# An antibody Fv against the strands and loops of a bacterial HPr protein

A tyrosine on a β-strand, with acidic side chains nearby, marks the site considered here. The target is a bacterial HPr family phosphocarrier protein, and the binder is an antibody Fv. All structures and binding effects below were predicted by modelling, and none is an experimental finding.

Target sequence: MKTYMLDLNSIDRVKGFVSAIEKFDGYFDIATGRYVVDAKSIMGIFSMDLNRKIEFRILETNAQISEVEAAIAPYLA

Starting Fv: VH: QVQLQESGPGLVKPSETLSLTCAVSGYPVSYIKALGWIRQPPGKGLEWIGSIDYSGSTYYNPSLKSRVTISVDTSKNQFSLKLSSVTAADTAVYYCAGAFGKSSPPDNWGQGTLVTVSS VL: QSVLTQPPSVSAAPGQKVTISCSGSSSLMGKNKISWYQQLPGTAPKKLIYDDNKRPSGIPDRFSGSKSGTSATLGITGLQTGDEADYYCGTVDSSLNVVFGGGTKLEIK

This is the structural model for those sequences.
Amino acid sequence: MKTYMLDLNSIDRVKGFVSAIEKFDGYFDIATGRYVVDAKSIMGIFSMDLNRKIEFRILETNAQISEVEAAIAPYLA
Amino acid sequence: QVQLQESGPGLVKPSETLSLTCAVSGYPVSYIKALGWIRQPPGKGLEWIGSIDYSGSTYYNPSLKSRVTISVDTSKNQFSLKLSSVTAADTAVYYCAGAFGKSSPPDNWGQGTLVTVSS
Amino acid sequence: QSVLTQPPSVSAAPGQKVTISCSGSSSLMGKNKISWYQQLPGTAPKKLIYDDNKRPSGIPDRFSGSKSGTSATLGITGLQTGDEADYYCGTVDSSLNVVFGGGTKLEIK
Repeated sequence: MKTYMLDLNSIDRVKGFVSAIEKFDGYFDIATGRYVVDAKSIMGIFSMDLNRKIEFRILETNAQISEVEAAIAPYLA
Repeated sequence: QVQLQESGPGLVKPSETLSLTCAVSGYPVSYIKALGWIRQPPGKGLEWIGSIDYSGSTYYNPSLKSRVTISVDTSKNQFSLKLSSVTAADTAVYYCAGAFGKSSPPDNWGQGTLVTVSS
Repeated sequence: QSVLTQPPSVSAAPGQKVTISCSGSSSLMGKNKISWYQQLPGTAPKKLIYDDNKRPSGIPDRFSGSKSGTSATLGITGLQTGDEADYYCGTVDSSLNVVFGGGTKLEIK
């Protein structure tokens, strides 16, 4: 499992992030503390306190990790 | 990492119902796009039994569908198989599996559990 | 009912290459993507190829996939004794049924 810190402090950043990750097959989530949502659920992400630490987690994927990393790079904290 | 693990009785009598549970760890079962059961009789090939997608829609192998029920228990993070009216032909290793998309063949598998149908 | 057909066995020597075929109807093969699975003795299947020709992260590039017309092919180069296994093609048809081929036993001599 690989974990990344995100900055999703605007509507445009949330939309951009979800769009970037939707093309990859895998199990991905977003966590803040104990609260976890599907990383591909824009409504789920908006239900979170986006002012807290936001973790993106790659649990399993068919994609090359470097391709996922490149896609999320604009949204890293 | 996401892990799937089958559990249930290894021996089932003819005419009874085979009942298996797949425990999912590391990811909410409700986020997995399709959940499936596959079996493999000893020395033979893989046979898909059925799947349930994240919307709750079920899809069953036509040769088995009258005997198959697949369900999800989100509170336990598990999903299950019931196969009714079993015979010796249902003796197999049973695998649970997850798929990254509802139209994707299995992406990750449990380790399998042998179920023997015998009196 | 959708069907995928594979040869029952293939064999080759260590260091050589082998191909394993998987065939189906034109509608099945033209509309749907093929995956390939390796099943080592006593273990669960492991995905080697998805979307006809893509390797999941961690799968060596000596494994390759292709699809043309009604046939898909798994290629394995640089054969090792640890490659001795059963290999299955699989897909999901337009009715969302999962379909596996009958499996091909690879023997390394």

Numbering is sequential along each chain and follows no antibody scheme. Binder residues carry the prefix VH or VL, and residues without one belong to the target.

In the starting model, target Tyr27 was surrounded by VH Val2, VH Tyr27, VH Ile32, VH Phe100 and VH Asn108. On one flank, VH Lys33 formed a salt bridge with Asp38. On the other, VH Asp107 and the light chain met the loop bearing Asn62. Each mutant was made from the best design so far, the incumbent, and compared with it.

## CDR-H3 and the surroundings of target Tyr27

For VH Gly98→Ile, predicted affinity was severely compromised. The glycine, at the base of CDR-H3, had only grazed target Tyr27, and the mutant could not be placed reliably on the target. A branched side chain may have found no room there, or may have disturbed the loop's backbone.

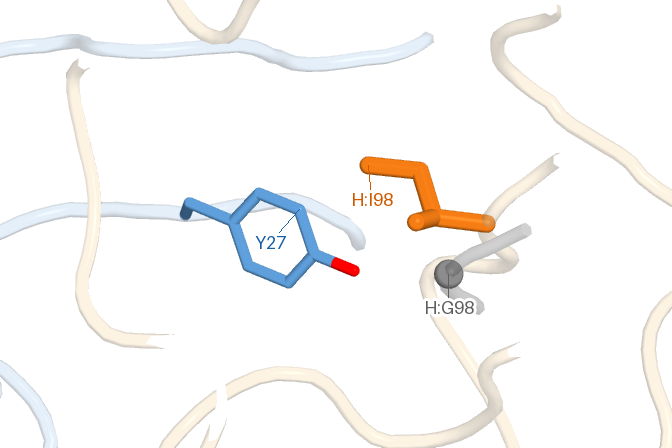
VH Gly98→Ile beside target Tyr27, with the old side chain in gray, the new one in orange and target residues in blue. Each close-up shows one of several predicted models, with close polar atoms joined by dashes; the discussion ignores those that don't recur across predictions.

Introducing VH Ala99→Tyr gave much looser predicted binding. The alanine had also made only slight contact with target Tyr27, and again no dependable complex emerged. A light contact evidently need not mean that there is space for a large ring.

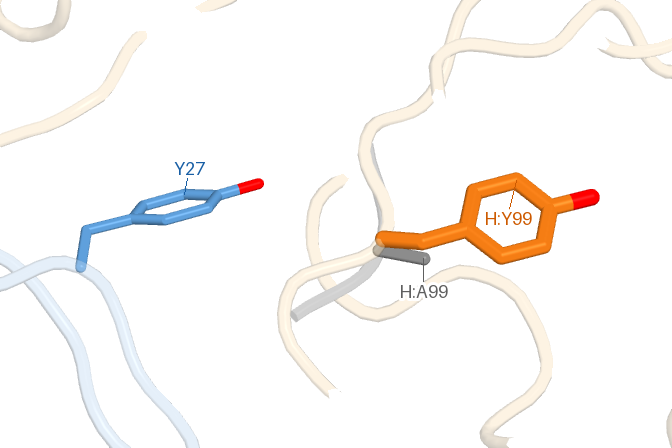
VH Ala99→Tyr near target Tyr27, with the mutant laid onto the earlier design's pose.

The VH Phe100→Tyr mutant was predicted to engage the target more strongly than the incumbent did. The phenylalanine had rested against Asp25, Gly26, Tyr27, Glu60, Thr61 and Asn62. Tyrosine kept nearly all of this packing and added a hydrogen bond to Glu60, while VH Tyr27 gained contact with Phe28. A hydroxyl is a good partner for a carboxylate, which plausibly explains the gain. This mutant became the incumbent.

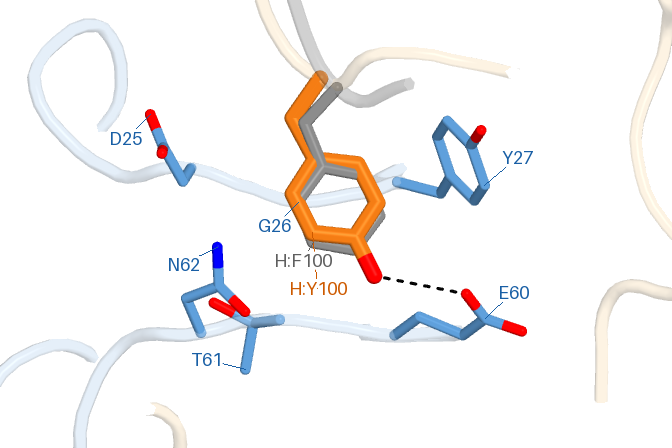
VH Phe100→Tyr among target Asp25, Gly26, Tyr27, Glu60, Thr61 and Asn62.

Predicted affinity fell sharply with VH Ile32→Val in CDR-H1. Valine still lay against target Tyr27, but VH Asn108 lost its packing and hydrogen bond with that residue, and VH Val2 lost a backbone hydrogen bond to Glu60. The extra carbon of isoleucine may have helped to seat the whole cluster around the target's ring.

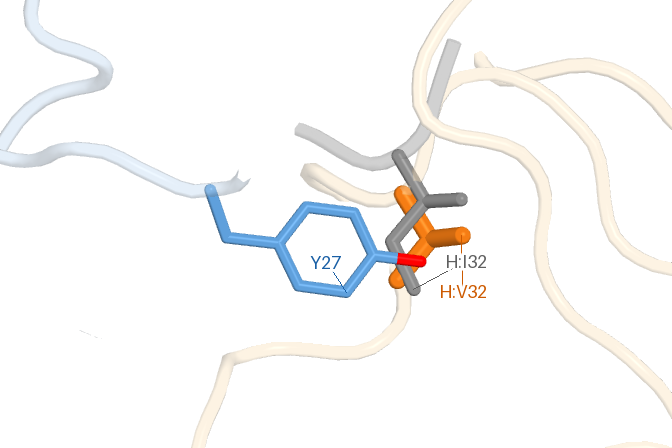
VH Ile32→Val beside target Tyr27.

With VH Asp107→Ala, the model indicated much looser binding. The aspartate had hydrogen-bonded to Asn62 while lying near the like charge of Asp25. Alanine merely brushed Glu60, and VL Pro56 also lost contact with Asn62. Holding the Asn62 loop appeared to matter more than relieving the repulsion.

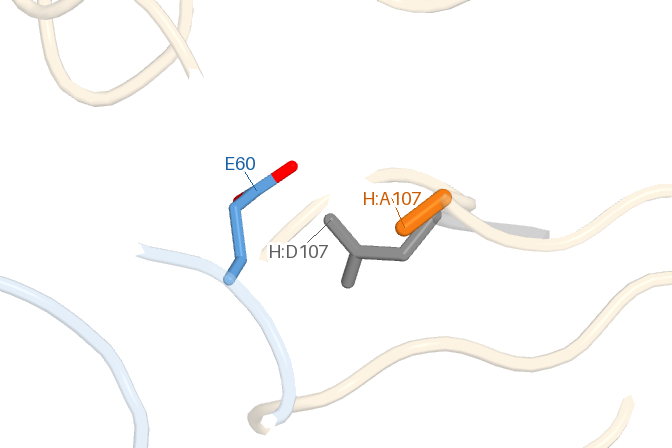
VH Asp107→Ala near target Glu60, with the old binder laid onto the new pose.

## The rings at VH positions 27 and 100

A mutant combining VH Tyr27→His, VH Tyr100→Lys and VL Ser57→Arg was predicted to engage the target far less strongly than the incumbent did. VH Tyr27 had lain against target Tyr27, Phe28 and Leu59, VH Tyr100 had bonded to Glu60, and VL Ser57 had shared a main-chain hydrogen bond with Asn62. No reliable binding geometry remained, and the loss could not be assigned to any one mutation.

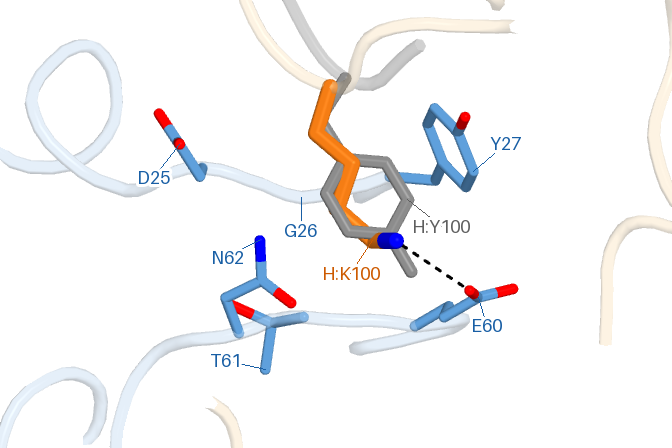
VH Tyr100→Lys with target Asp25, Gly26, Tyr27, Glu60, Thr61 and Asn62.

For VH Tyr27→Phe, computed affinity was greatly reduced. The ring still met target Tyr27 and Leu59, but its packing with Phe28 and the hydrogen bond to that residue's backbone were gone. VH Val2 and VH Asn108 lost hydrogen bonds, and VH Tyr31 lost contact with Asp38. New contacts from VH Ala99 to target Tyr27 and from VL Tyr50 to Asp25 did not compensate. The hydroxyl probably fixed CDR-H1 against the target strand.

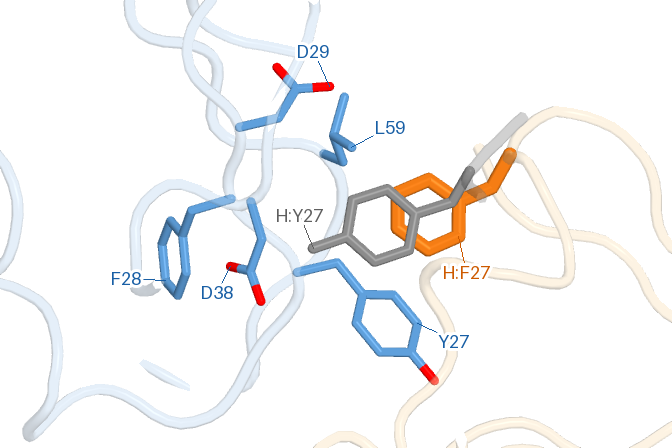
VH Tyr27→Phe with target Tyr27, Phe28, Asp29, Asp38 and Leu59.

Introducing VH Tyr100→Asp loosened predicted binding drastically, leaving no trustworthy model of the complex. A broad ring had given way to a short carboxylate near Asp25 and Glu60, so lost packing and charge repulsion probably both contributed.

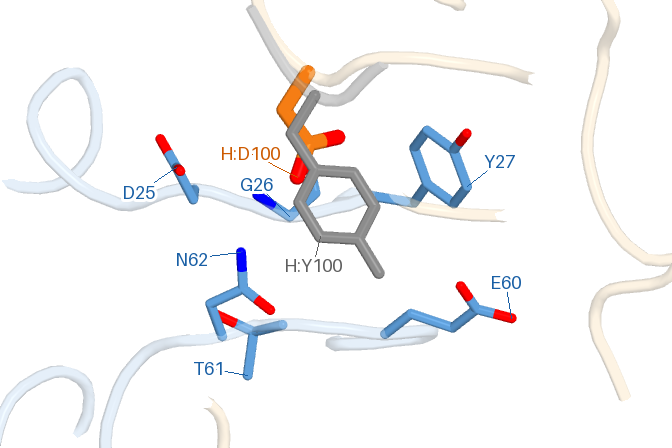
VH Tyr100→Asp near target Asp25, Tyr27 and Glu60, with the mutant laid onto the earlier design's pose.

The VH Tyr100→Arg mutant was also expected to bind far less strongly than the incumbent, and its placement was uncertain. A positive charge might seem suited to Asp25 and Glu60, but it apparently could not replace a ring lying across Gly26 and target Tyr27.

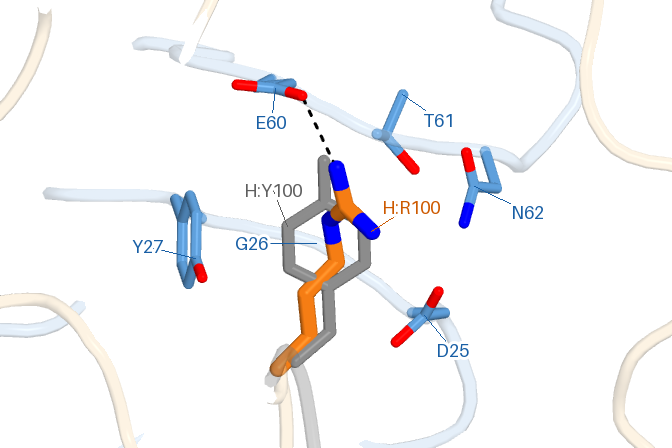
VH Tyr100→Arg with target Asp25, Gly26, Tyr27, Glu60, Thr61 and Asn62.

Predicted affinity for VH Tyr100→Ser was badly compromised, again without a settled complex. Serine retained a hydroxyl but had neither the reach nor the surface of tyrosine. The hydroxyl was probably useful only when a ring carried it to Glu60.

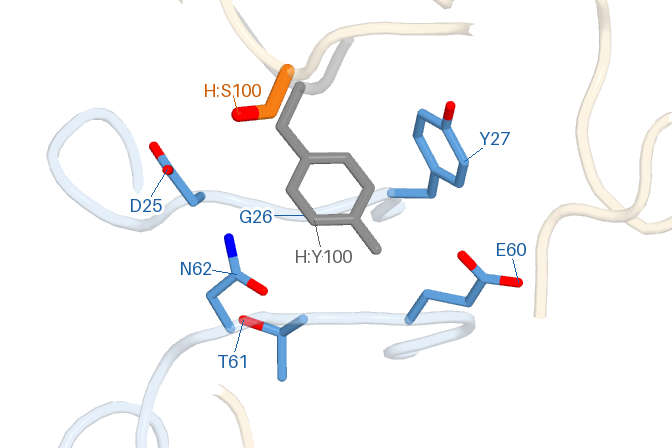
VH Tyr100→Ser near target Tyr27, Glu60 and Asn62, with the mutant laid onto the earlier design's pose.

## The Asp38 and Glu60 flanks

Introducing VH Tyr27→Leu, VH Tyr31→Trp and VH Asp107→Tyr together gave much looser modelled binding. The leucine kept contact only with target Tyr27, giving up Phe28 and Leu59. The tryptophan lay against Val37 and Asp38 and reached Asp29, but lacked the old hydrogen bond to the Val36 backbone. VH Tyr107 touched Asn62 without bonding to it, and VH Asn108 lost its packing against target Tyr27. The losses at VH positions 27 and 107 echoed the single mutants, so the effect of tryptophan itself remained unknown.

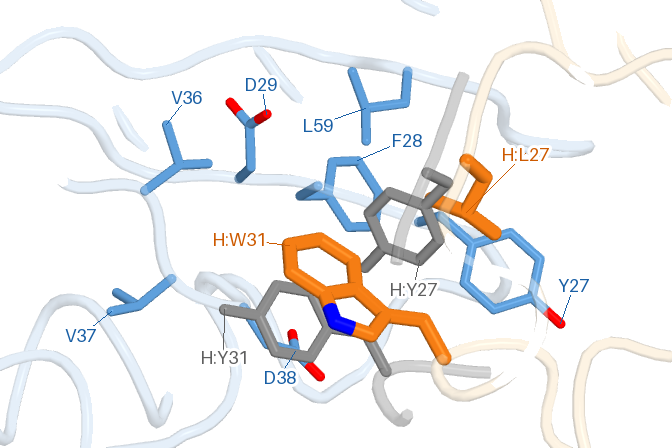
VH Tyr31→Trp and VH Tyr27→Leu with target Tyr27, Phe28, Asp29, Val36, Val37, Asp38 and Leu59.

The mutant carrying VH Tyr27→His, VH Asn108→Val and VL Tyr50→Phe was predicted to engage the target much less strongly than the incumbent did. The original residues had made hydrogen bonds to the Phe28 backbone, target Tyr27 and the Asn62 backbone, respectively. Histidine shortened one side chain, and the other mutations removed polar groups. The complex could not be modelled with confidence, and the individual effects were inseparable.

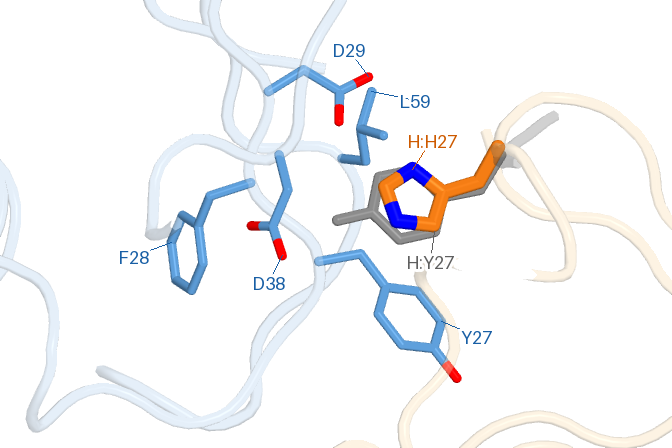
VH Tyr27→His with target Tyr27, Phe28, Asp29, Asp38 and Leu59.

For the combination of VH Tyr54→Asp, VH Asn108→Lys and VL Leu96→Lys, predicted affinity was improved. VH position 108 exchanged its packing and hydrogen bond with target Tyr27 for packing and a salt bridge with Glu60, a natural partner for a long, positive side chain. The other two positions, in CDR-H2 and CDR-L3, made no persistent target contact before or after. The salt bridge was an attractive explanation, but no mutant tested it alone. All three mutations passed into the new incumbent.

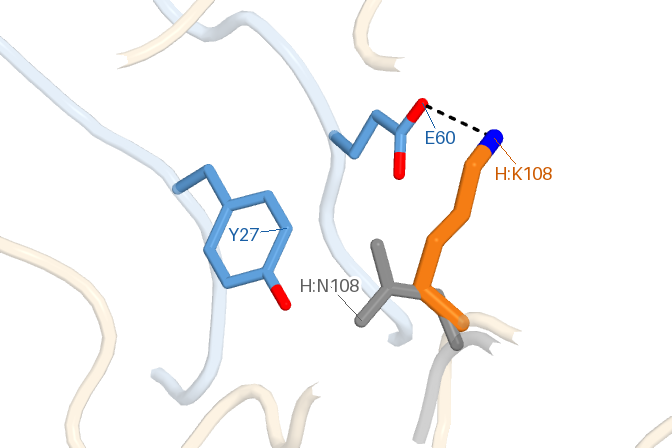
VH Asn108→Lys with target Tyr27 and Glu60.

With VH Tyr31→Gln, VH Ser104→Asp and VL Pro56→Leu, binding was computed to be much looser, and no dependable placement was found. The mutations removed a ring from Val37 and Asp38, put an acid where serine had grazed Asp25, and replaced a rigid proline that had rested on Asn62. Any of these could have contributed.

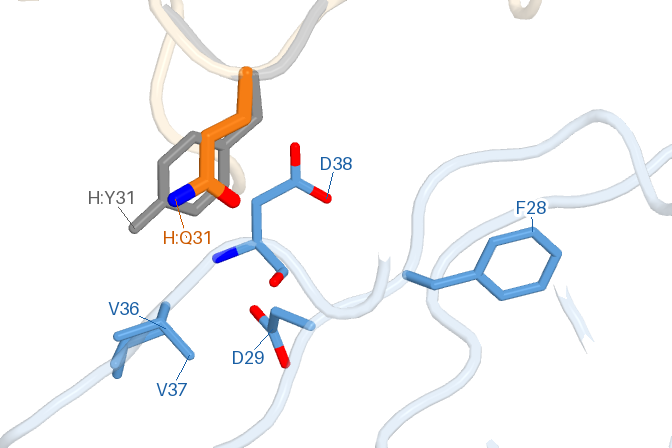
VH Tyr31→Gln near target Val36, Val37 and Asp38, with the mutant laid onto the earlier design's pose.

## The Asp25 turn and the Val36 strand

The VH Gly101→Thr mutant was predicted to bind far less strongly than the incumbent. Both residues only skimmed Asp25, and the changes appeared elsewhere. VH Tyr100 lost a main-chain hydrogen bond with Gly26, VH Tyr27 lost contact with Phe28, and VH Tyr31 lost its bond to Val36. VL Asp51 also came close to the like charge of Asp25. Glycine may have allowed a loop conformation that threonine could not adopt.

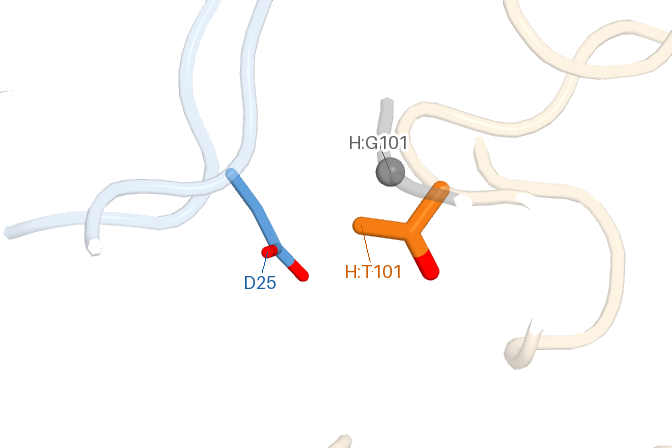
VH Gly101→Thr beside target Asp25.

Modelled affinity for VH Tyr100→Met was strongly compromised. Methionine still lay against Asp25, Gly26, Tyr27, Glu60 and Thr61, but lacked the contact with Asn62 and the hydrogen bonds to Glu60 and the Gly26 backbone. Since phenylalanine had served in the starting design, the missing hydroxyl was unlikely to be the whole reason. A flat, rigid ring probably mattered too.

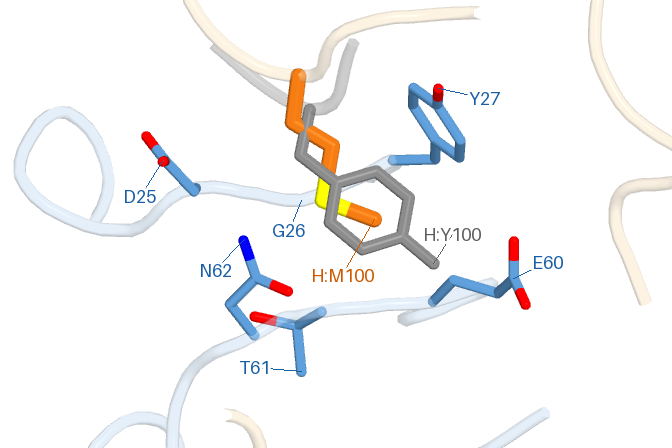
VH Tyr100→Met with target Asp25, Gly26, Tyr27, Glu60, Thr61 and Asn62.

Introducing VH Tyr31→Phe gave tighter predicted binding. The hydrogen bond to the Val36 backbone disappeared, but the ring kept its contacts with Val37 and Asp38 and now also lay against Asp29 and Val36. Without a hydroxyl to satisfy, it may have settled more fully onto the strands. The same exchange had been costly at VH position 27, showing how much a hydroxyl's value depends on its setting. This mutant became the incumbent.

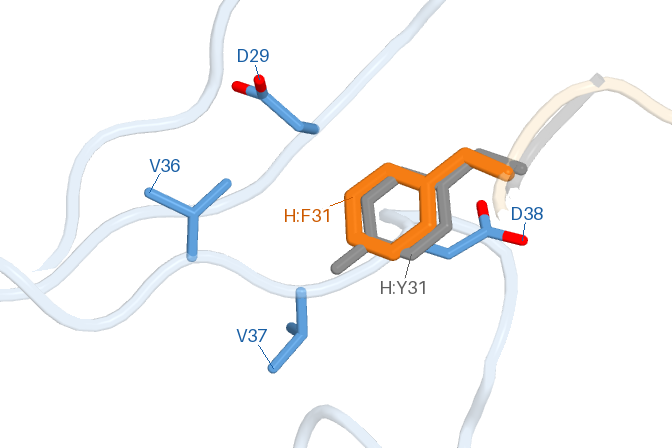
VH Tyr31→Phe with target Asp29, Val36, Val37 and Asp38.

The mutant combining VH Gly26→Arg, VH Tyr100→His and VL Tyr50→Ser was expected to engage the target far less strongly than the incumbent did. It put a long charged side chain where glycine had grazed Leu59, shrank the ring that bonded to Glu60, and removed another ring from Asn62. No reliable complex resulted. This fitted the sensitivity of VH position 100, although histidine was never tested there alone.

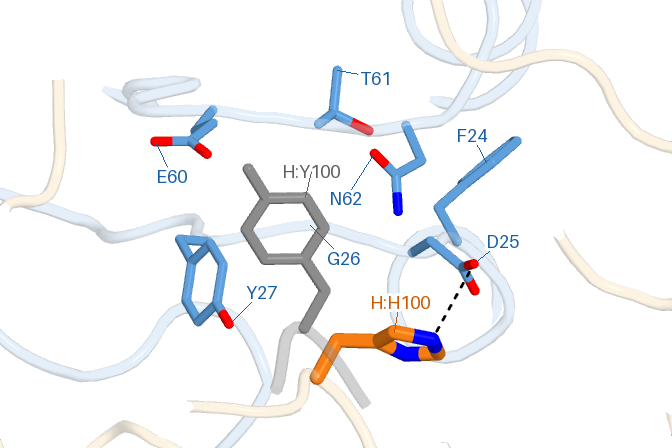
VH Tyr100→His with target Asp25, Gly26, Tyr27, Glu60, Thr61 and Asn62.

## What the target asks of a binder

The best design carried VH Tyr31→Phe, VH Tyr54→Asp, VH Phe100→Tyr, VH Asn108→Lys and VL Leu96→Lys. Its interface was modelled with confidence, and its predicted binding was far better than that of the starting Fv.

Final Fv: VH: QVQLQESGPGLVKPSETLSLTCAVSGYPVSFIKALGWIRQPPGKGLEWIGSIDDSGSTYYNPSLKSRVTISVDTSKNQFSLKLSSVTAADTAVYYCAGAYGKSSPPDKWGQGTLVTVSS VL: QSVLTQPPSVSAAPGQKVTISCSGSSSLMGKNKISWYQQLPGTAPKKLIYDDNKRPSGIPDRFSGSKSGTSATLGITGLQTGDEADYYCGTVDSSKNVVFGGGTKLEIK

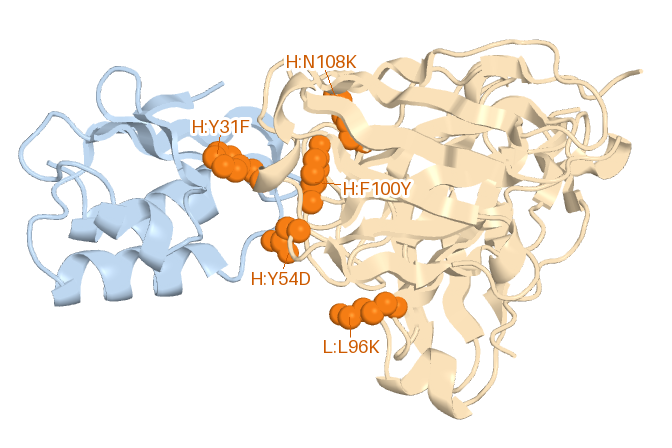
The whole final complex, with the target in pale blue, the binder in pale orange and side chains that differ from the start as orange spheres.

The predictions favored close packing around target Tyr27, secured by well-placed hydrogen bonds. They called for tyrosine at VH position 100 to cover Gly26 and reach Glu60, tyrosine at VH position 27 to bond to the Phe28 backbone, and isoleucine rather than valine at VH position 32. Over Val36 and Val37, they preferred phenylalanine to tyrosine at VH position 31.

At the edges, the favored design paired VH Lys33 with Asp38 and VH Lys108 with Glu60, although neither salt bridge was tested in isolation. It held Asn62 through VH Asp107, supported by VL Tyr50, VL Pro56 and the backbone of VL Ser57. VH Asp54 ended up near the like charge of Asp38 and should not be assumed helpful.

The predictions argued against adding bulk at VH Gly98, VH Ala99 or VH Gly101, and against giving up the hydrogen bonds to Phe28 and Asn62. They also disfavored replacing the ring at VH position 100 with a small, flexible or charged side chain, even a positive one facing this acidic surface.